Engineer: This site asks a binder to satisfy exposed acidic side chains, a few basic ones, and an aromatic and aliphatic patch, all close together on a mostly helical surface. The target is a co-chaperone DjlA N-terminal domain-containing protein from Lentisphaerota, possibly just one domain of it, and the binder is a nanobody.

The target sequence is: MELADPKVIYADILIALANADDIVDPREREMLDGIFTQMGLGEETVAKLWLTPRTLDVAEALLKDITDARFKRCLLKDCYLLAYADEDIEPGESKFIKAMQGASGLDDDVVDAIGEWVETAVAQQRKAAELFE

The starting nanobody is: DVQLVESGGGLVQPGGSLRLSCAASESVSVMYSMAWYRQGPGEQRELVAVIKLFDRIRYADSVKGRFTISRDNAKNMVYLLMSNLRPEDTAVYYCNRRNRDPWGQGTQVTVSS

A model of the two together, with the target as the first chain:
């Protein structure tokens, strides 16, 4: 029942990414809390998802079964942003994101465009911090 | 700031091979796009190859099948393996983060005709 809810599937995959190396960075947790709040997910639902994070294989299967291209594009964007949440990417996170790129089934030029957009957005955010903070 | 130092250039005969190296700080991991550019005598700087976020790769048409870009995250190195070199590949080669100032000194590649 709950696995059919797109918001729950989305959160499930992002939590799996955050747990790829078994220790969740506080900056990643804060980013995810913001995303889940904006999505309108209940605190009880989120707590349950954190208790049993999905493995990479399960996350791949979940994403492969999604046909909504908007869901896939937004998810990949948020995966990239989560990787930028701290200064270093962990090896498990890199492997996970590469698997999500493949499982998405998106055209290579779309995947590249999302990555270019995220790189630009992060660079602008960092420049704003340098100038205004 | 990221410091980028190009090396590995030299004189090579047509048809030869050369590997260029770009030494960088740890911040040039898979989270950053890194590129090789080249500038021939009297020419504008042109993109040769780019390795993008999570190792996605593109090449200029003029070098496809002959050049290979790669990186070694453990050593913070980016490489350009050049094969089947031609006189028109003669240029100063630069590595850079998406065409951003400042540029390094580059490394000269000369393919004798």

Analyst: All structures and binding effects here are computed rather than measured. Numbering runs sequentially along each chain, not by an antibody scheme.

Engineer: Take Y32H with L53F. The binder's Y32, in CDR1, hydrogen-bonds to target R126, and its L53, in CDR2, rests against Y80, Y84, G115 and E119. Is the predicted effect on affinity positive, negative or null?

Analyst: Negative, most likely, and no reliable pose emerges. Histidine may fall short of R126, or phenylalanine may crowd the helices. The starting design stays.

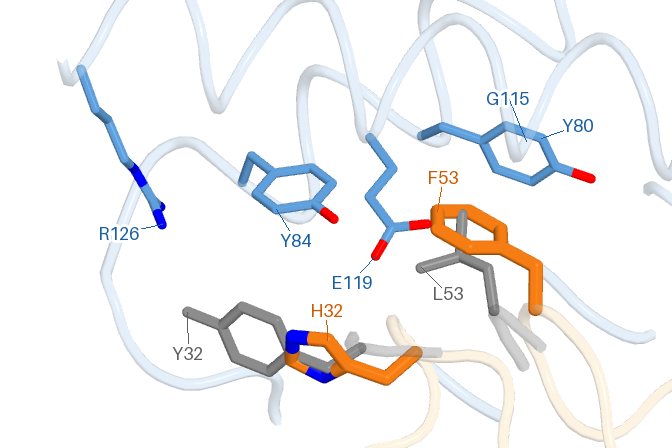
L53F and Y32H near target Y80, Y84, G115, E119 and R126, with old side chains gray, new ones orange and target residues blue. Only one of the repeated predictions is pictured each time, with dashes for its possible hydrogen bonds; only those that persist from model to model count as bonds in the text.

Engineer: The binder's S29, in CDR1, has no steady contact. Suppose I say S29E would impair recognition. True?

Analyst: True, predicted recognition suffers badly and the placement becomes uncertain, so we drop it. Lost contacts cannot explain this. An added carboxylate may be unwelcome near so acidic a surface.

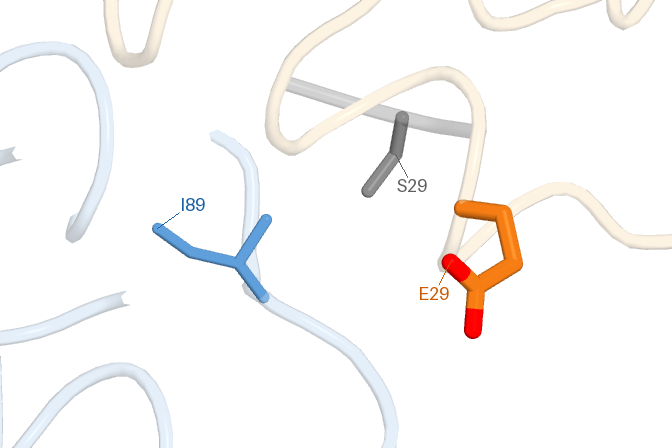
S29E laid onto the earlier design's pose, with target I89.

Engineer: What do Y32F and L53F do to binding, given Y32's bond to R126 and L53's seat by Y80 and Y84?

Analyst: They weaken predicted binding, with no dependable pose, and are dropped. Phenylalanine lacks the hydroxyl to bond with R126, but L53F is common to both pairs and could account for both losses.

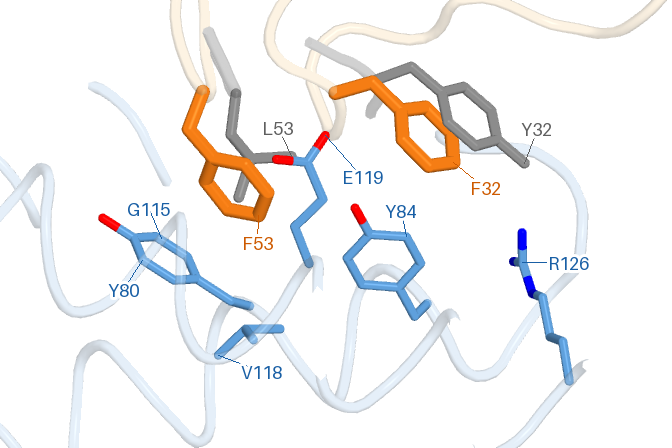
L53F and Y32F near target Y80, Y84, G115, E119 and R126.

Engineer: Rate L53I with R98L. The binder's L53 touches both tyrosines, G115 and E119, and its R98, in CDR3, forms a salt bridge with E119.

Analyst: Positive, by prediction, making this the best design so far. I53 keeps Y80, G115 and E119 but leaves Y84, L98 only grazes E119, and the binder's V30 now meets I89. The branched isoleucine may fit the helix better, and the salt bridge appears dispensable, but neither substitution earns separate credit.

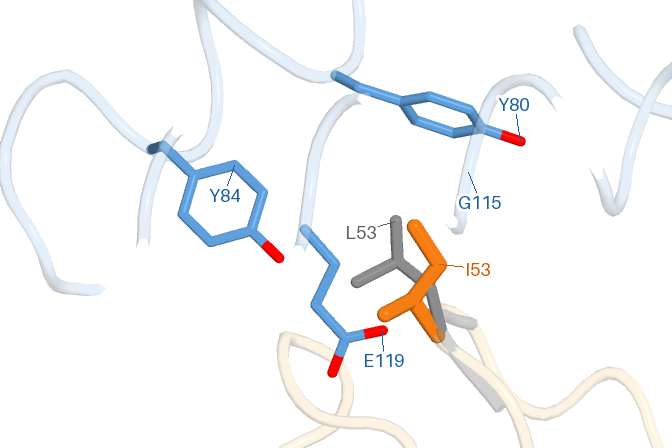
L53I with target Y80, Y84, G115 and E119.

Engineer: The binder's D55, in CDR2, lies against target K98 in a salt bridge. Would D55Y impair recognition?

Analyst: Yes, severely in the prediction, and no trustworthy pose remains. Tyrosine removes the charge facing K98 and adds bulk, either of which could matter. D55 stays.

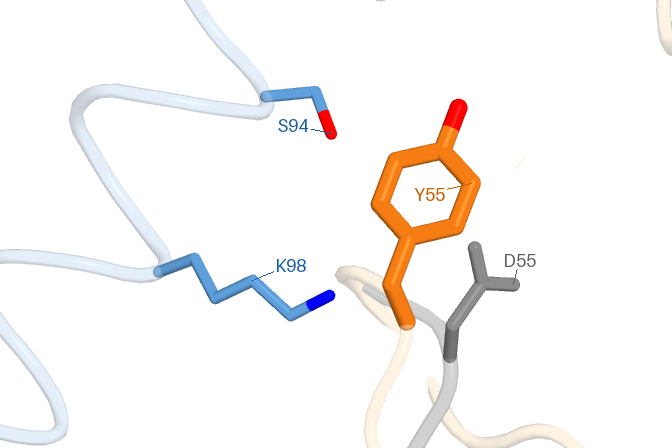
D55Y with target S94 and K98.

Engineer: The binder's S33, in CDR1, hydrogen-bonds to E119 through both backbone and side chain. What does S33F do?

Analyst: It greatly weakens predicted binding and leaves the pose unresolved. A phenyl ring cannot donate a hydrogen bond and probably displaces the glutamate, so we keep serine.

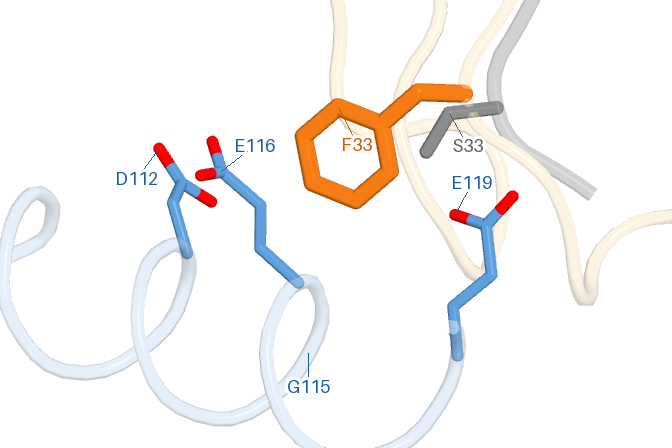
S33F with target D112, G115, E116 and E119.

Engineer: The binder's M31, in CDR1, nestles against A83, Y84 and I89, with a backbone hydrogen bond to Y84. How do you rate M31L?

Analyst: Positive for predicted affinity, so it joins the best design so far. L31 makes the same contacts, which leaves the gain unexplained by them. Leucine is less flexible and may lose less freedom on settling into this hydrophobic patch.

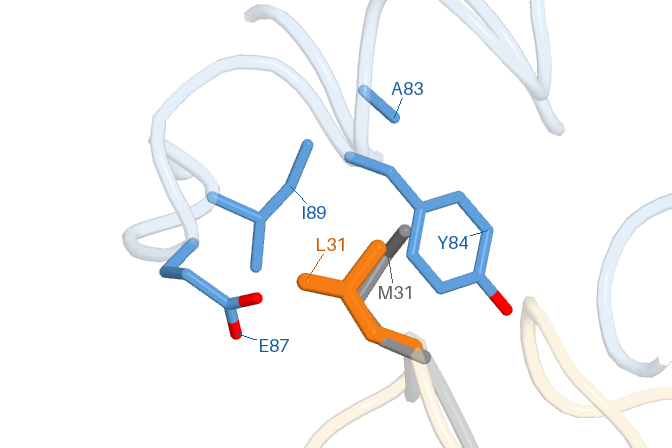
M31L with target A83, Y84, E87 and I89.

Engineer: The binder's V28, in CDR1, has no steady partner, while its K52, in CDR2, forms a salt bridge with D112. V28I with K52L would impair recognition. True?

Analyst: Not true; predicted recognition stays about level, and the pair is not adopted. I28 finds no partner, L52 leans on D112 and E116, and the binder's F54 picks up K98. The new packing may offset the lost charge pair.

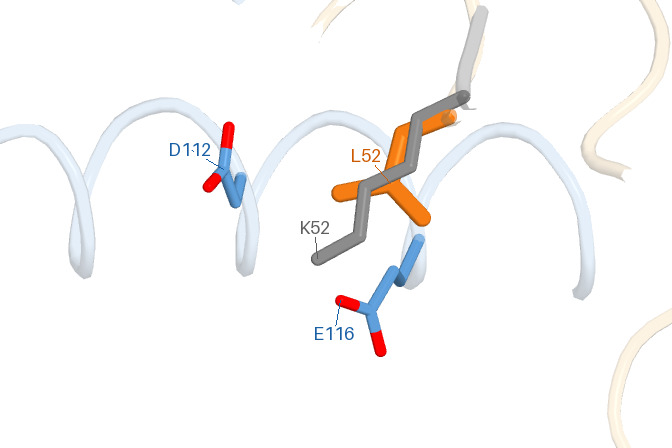
K52L with target D112 and E116.

Engineer: The binder's I53 sits against Y80, G115 and E119. What does I53F alone do?

Analyst: It sharply weakens modelled binding, so isoleucine stays. F53 reaches Y84 but loses E119, and the binder's R56 shifts its packing from Q101 to D108. The ring seems too large for the space over G115, which also fits both earlier L53F results.

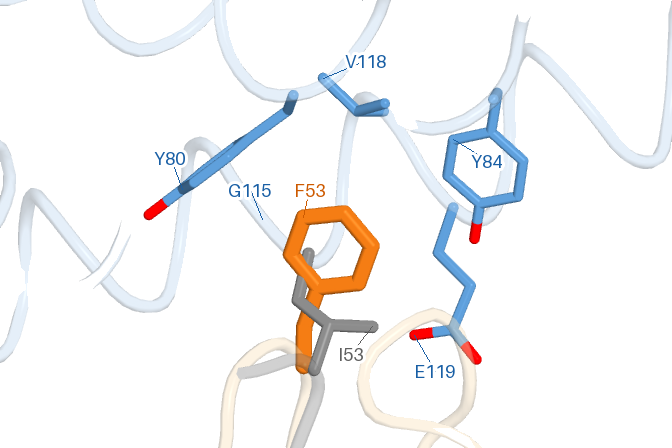
I53F with target Y80, Y84, G115, V118 and E119.

Engineer: Rate K52L with R100G. The binder's K52 still pairs with D112, and its R100, in CDR3, has no lasting contact.

Analyst: Positive, most likely, and both enter the best design so far. L52 again lies along D112 and E116, while G100 stays clear of the target. Since K52L is level alongside V28I, glycine may help by changing how CDR3 sits, but neither substitution appears alone and the contacts do not settle it.

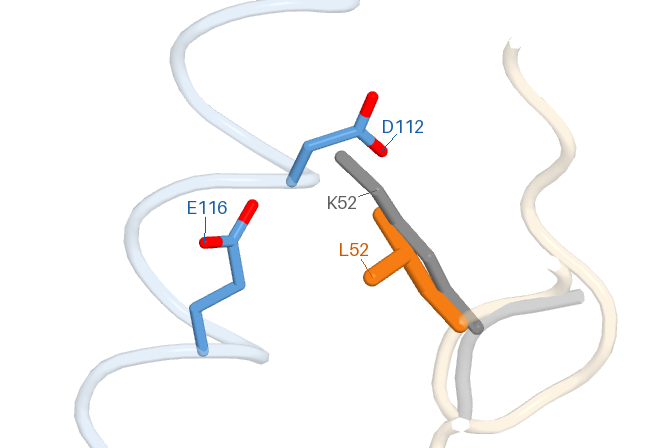
K52L with target D112 and E116.

Engineer: Would S33F with D55K impair recognition? They replace the binder's partners for E119 and K98.

Analyst: Yes, predicted recognition falls steeply, with no credible pose, and both are dropped. Lysine would face K98 with a like charge, but S33F is already damaging alone, so the cost of D55K is unknown.

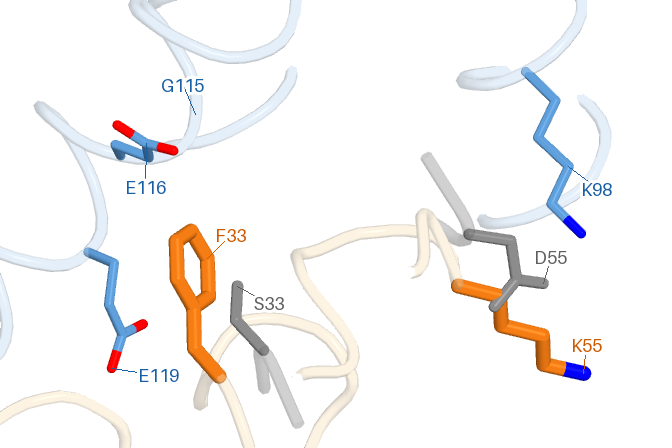
S33F and D55K with target K98, G115, E116 and E119.

Engineer: The binder's S29 now brushes I89, and its Y32 only skims E119 and R126. What do S29T and Y32A do?

Analyst: They weaken predicted binding greatly and are not kept. T29 has no steady contact, and A32 merely grazes E119. The binder's L31 trades A83 for E87, and its I53 trades G115 for Y84. These shifts suggest that lightly touching residues help position the loops, though either substitution could be responsible.

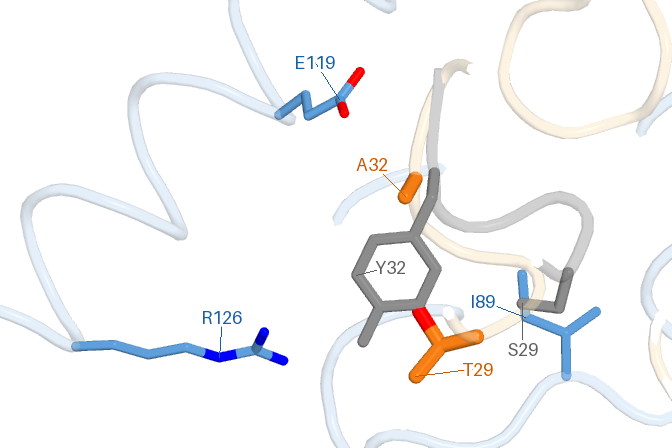
Y32A and S29T with target I89, E119 and R126.

Engineer: Rate L31Y with D55G. The binder's L31 covers A83, Y84 and I89, and its D55 holds K98.

Analyst: Strongly negative by prediction, with no settled pose, so both are dropped. Tyrosine may overfill the patch that leucine fits, while glycine gives up the salt bridge and may loosen CDR2.

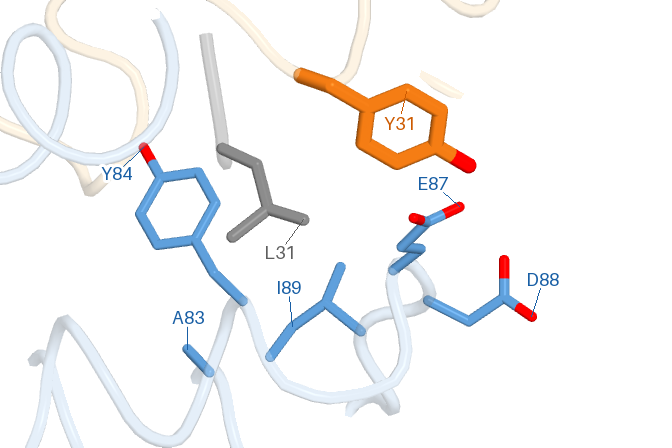
L31Y laid onto the earlier design's pose, with target A83, Y84, E87, D88 and I89.

Engineer: The binder's L52 touches D112 and E116. Its R56, in CDR2, runs along Q101, D108 and V111, with salt bridges to D108 and D112. L52I with R56H would impair recognition. True?

Analyst: True, and the predicted loss is large, with no convincing placement. Histidine is shorter and mostly neutral, so it probably cannot span the aspartates, though isoleucine may contribute too. Neither is kept.

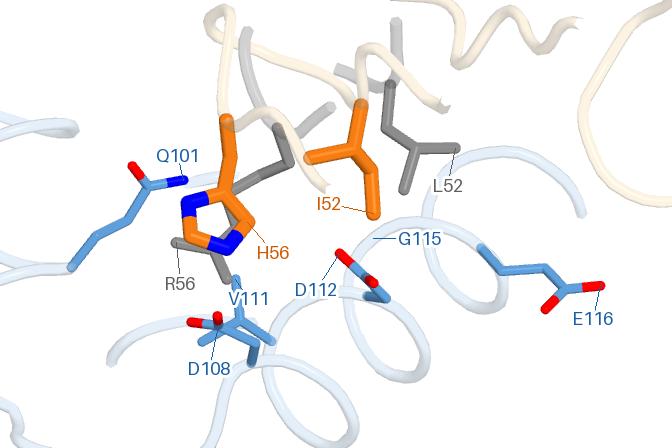
R56H and L52I with target Q101, D108, V111, D112, G115 and E116.

Engineer: What do Y32K and F54L do? The binder's Y32 skims E119 and R126, and its F54, in CDR2, sits among Y80, A83, I89, S94 and I97.

Analyst: They greatly weaken computed binding and are dropped. K32 only brushes Y84, E87 and E119. L54 keeps S94 and I97 and adds K98, but loses Y80, A83 and I89. Elsewhere on the binder, L98 gains E116, I53 loses E119, and D55 lets go of K98. Leucine probably underfills the pocket, although lysine may share the blame.

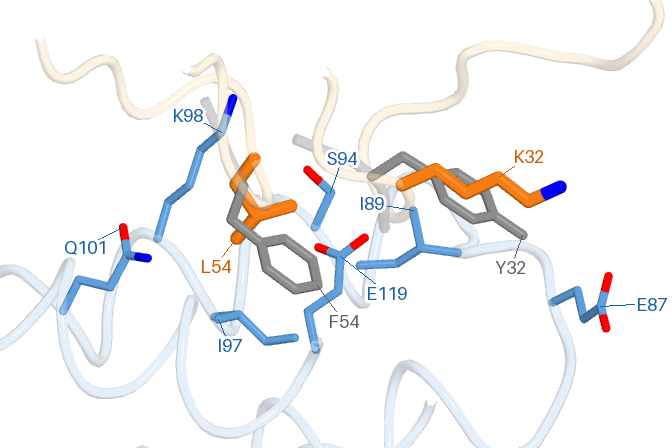
F54L and Y32K with target E87, I89, S94, I97, K98, Q101 and E119.

Engineer: Rate S33R with I53G. The binder's S33 bonds to E119, and its I53 contacts Y80, G115 and E119.

Analyst: Heavily negative in the prediction, and the pose is indeterminate. Arginine complements glutamate in charge but may not fit where serine does, and glycine likely leaves a cavity. Neither carries forward.

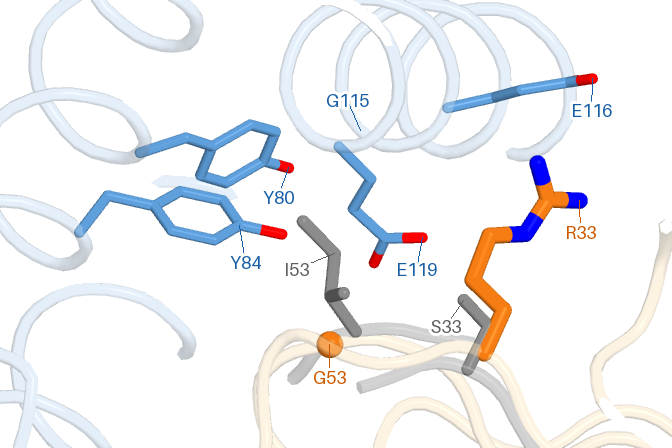
S33R and I53G with target Y80, Y84, G115, E116 and E119.

Engineer: Would L31Y with S33Y impair recognition? The binder's L31 occupies the patch by Y84, and its S33 holds E119.

Analyst: Yes, a large loss is expected, with no reliable arrangement, so both are dropped. Tyrosine has a hydroxyl, but much farther out than serine's. Crowding at either position would fit the earlier results.

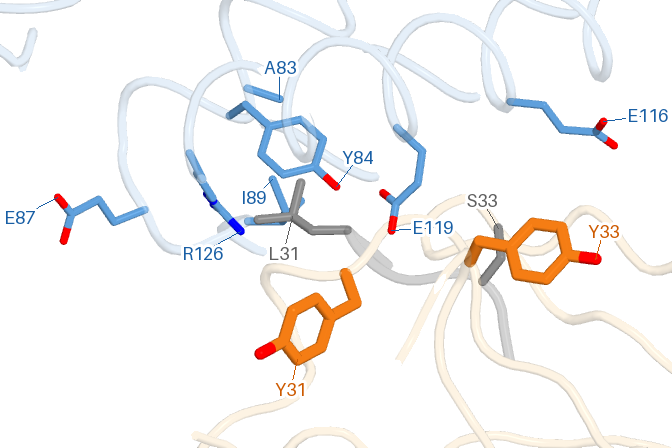
L31Y and S33Y with target A83, Y84, E87, I89, E116, E119 and R126.

Engineer: What do L52R and I53P do? The binder's L52 lies along D112 and E116, and its I53 against Y80, G115 and E119.

Analyst: They weaken predicted binding sharply and are not kept. R52 forms salt bridges with D112 and E116, but P53 retains only E119. The binder's L31 and F54 both lose A83, gaining E87 and K98 respectively. Proline may distort CDR2 and shed more packing than the charge pairs repay, though the effects cannot be separated.

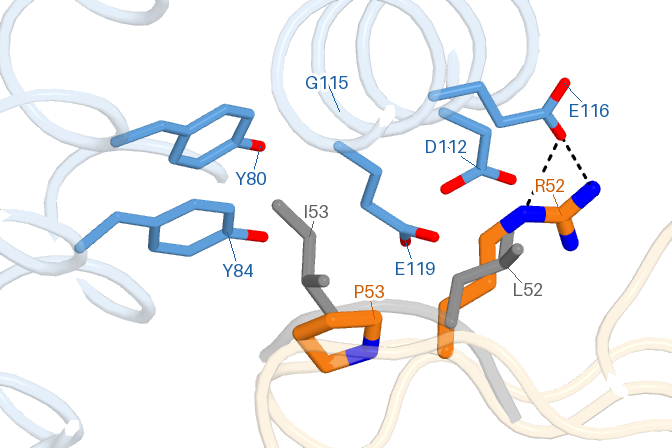
I53P and L52R with target Y80, Y84, D112, G115, E116 and E119.

Engineer: Which design is best overall?

Analyst: The one carrying M31L, K52L, L53I, R98L and R100G. It is predicted to bind far better than the start, and its modelled interface is confident.

Its sequence is: DVQLVESGGGLVQPGGSLRLSCAASESVSVLYSMAWYRQGPGEQRELVAVILIFDRIRYADSVKGRFTISRDNAKNMVYLLMSNLRPEDTAVYYCNRLNGDPWGQGTQVTVSS

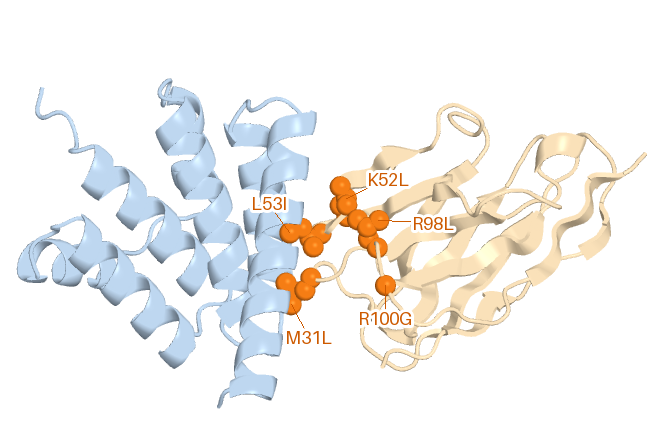
The whole final complex, with the target pale blue, the binder pale orange, and side chains that differ from the start as orange spheres.

Engineer: So what does this target want from a binder?

Analyst: The predictions favor closely fitted hydrophobic side chains in CDR1 and CDR2. That means the binder's V30 and L31 at the patch around target I89, a branched aliphatic at 53 over G115, and an aromatic at 54 between Y80 and I97. Around these they favor a small hydrogen-bond donor at 33 for E119, an acid at 55 for K98, and arginine at 56 for D108 and D112. Leucine serves at 52 and 98, so not every target acid needs a positive partner.

They argue against phenylalanine at 33 or 53, tyrosine at 55 and glutamate at 29. On the weaker evidence of paired substitutions, they also discourage tyrosine at 31, replacing Y32, shrinking 54 or 56, and glycine or proline at 53.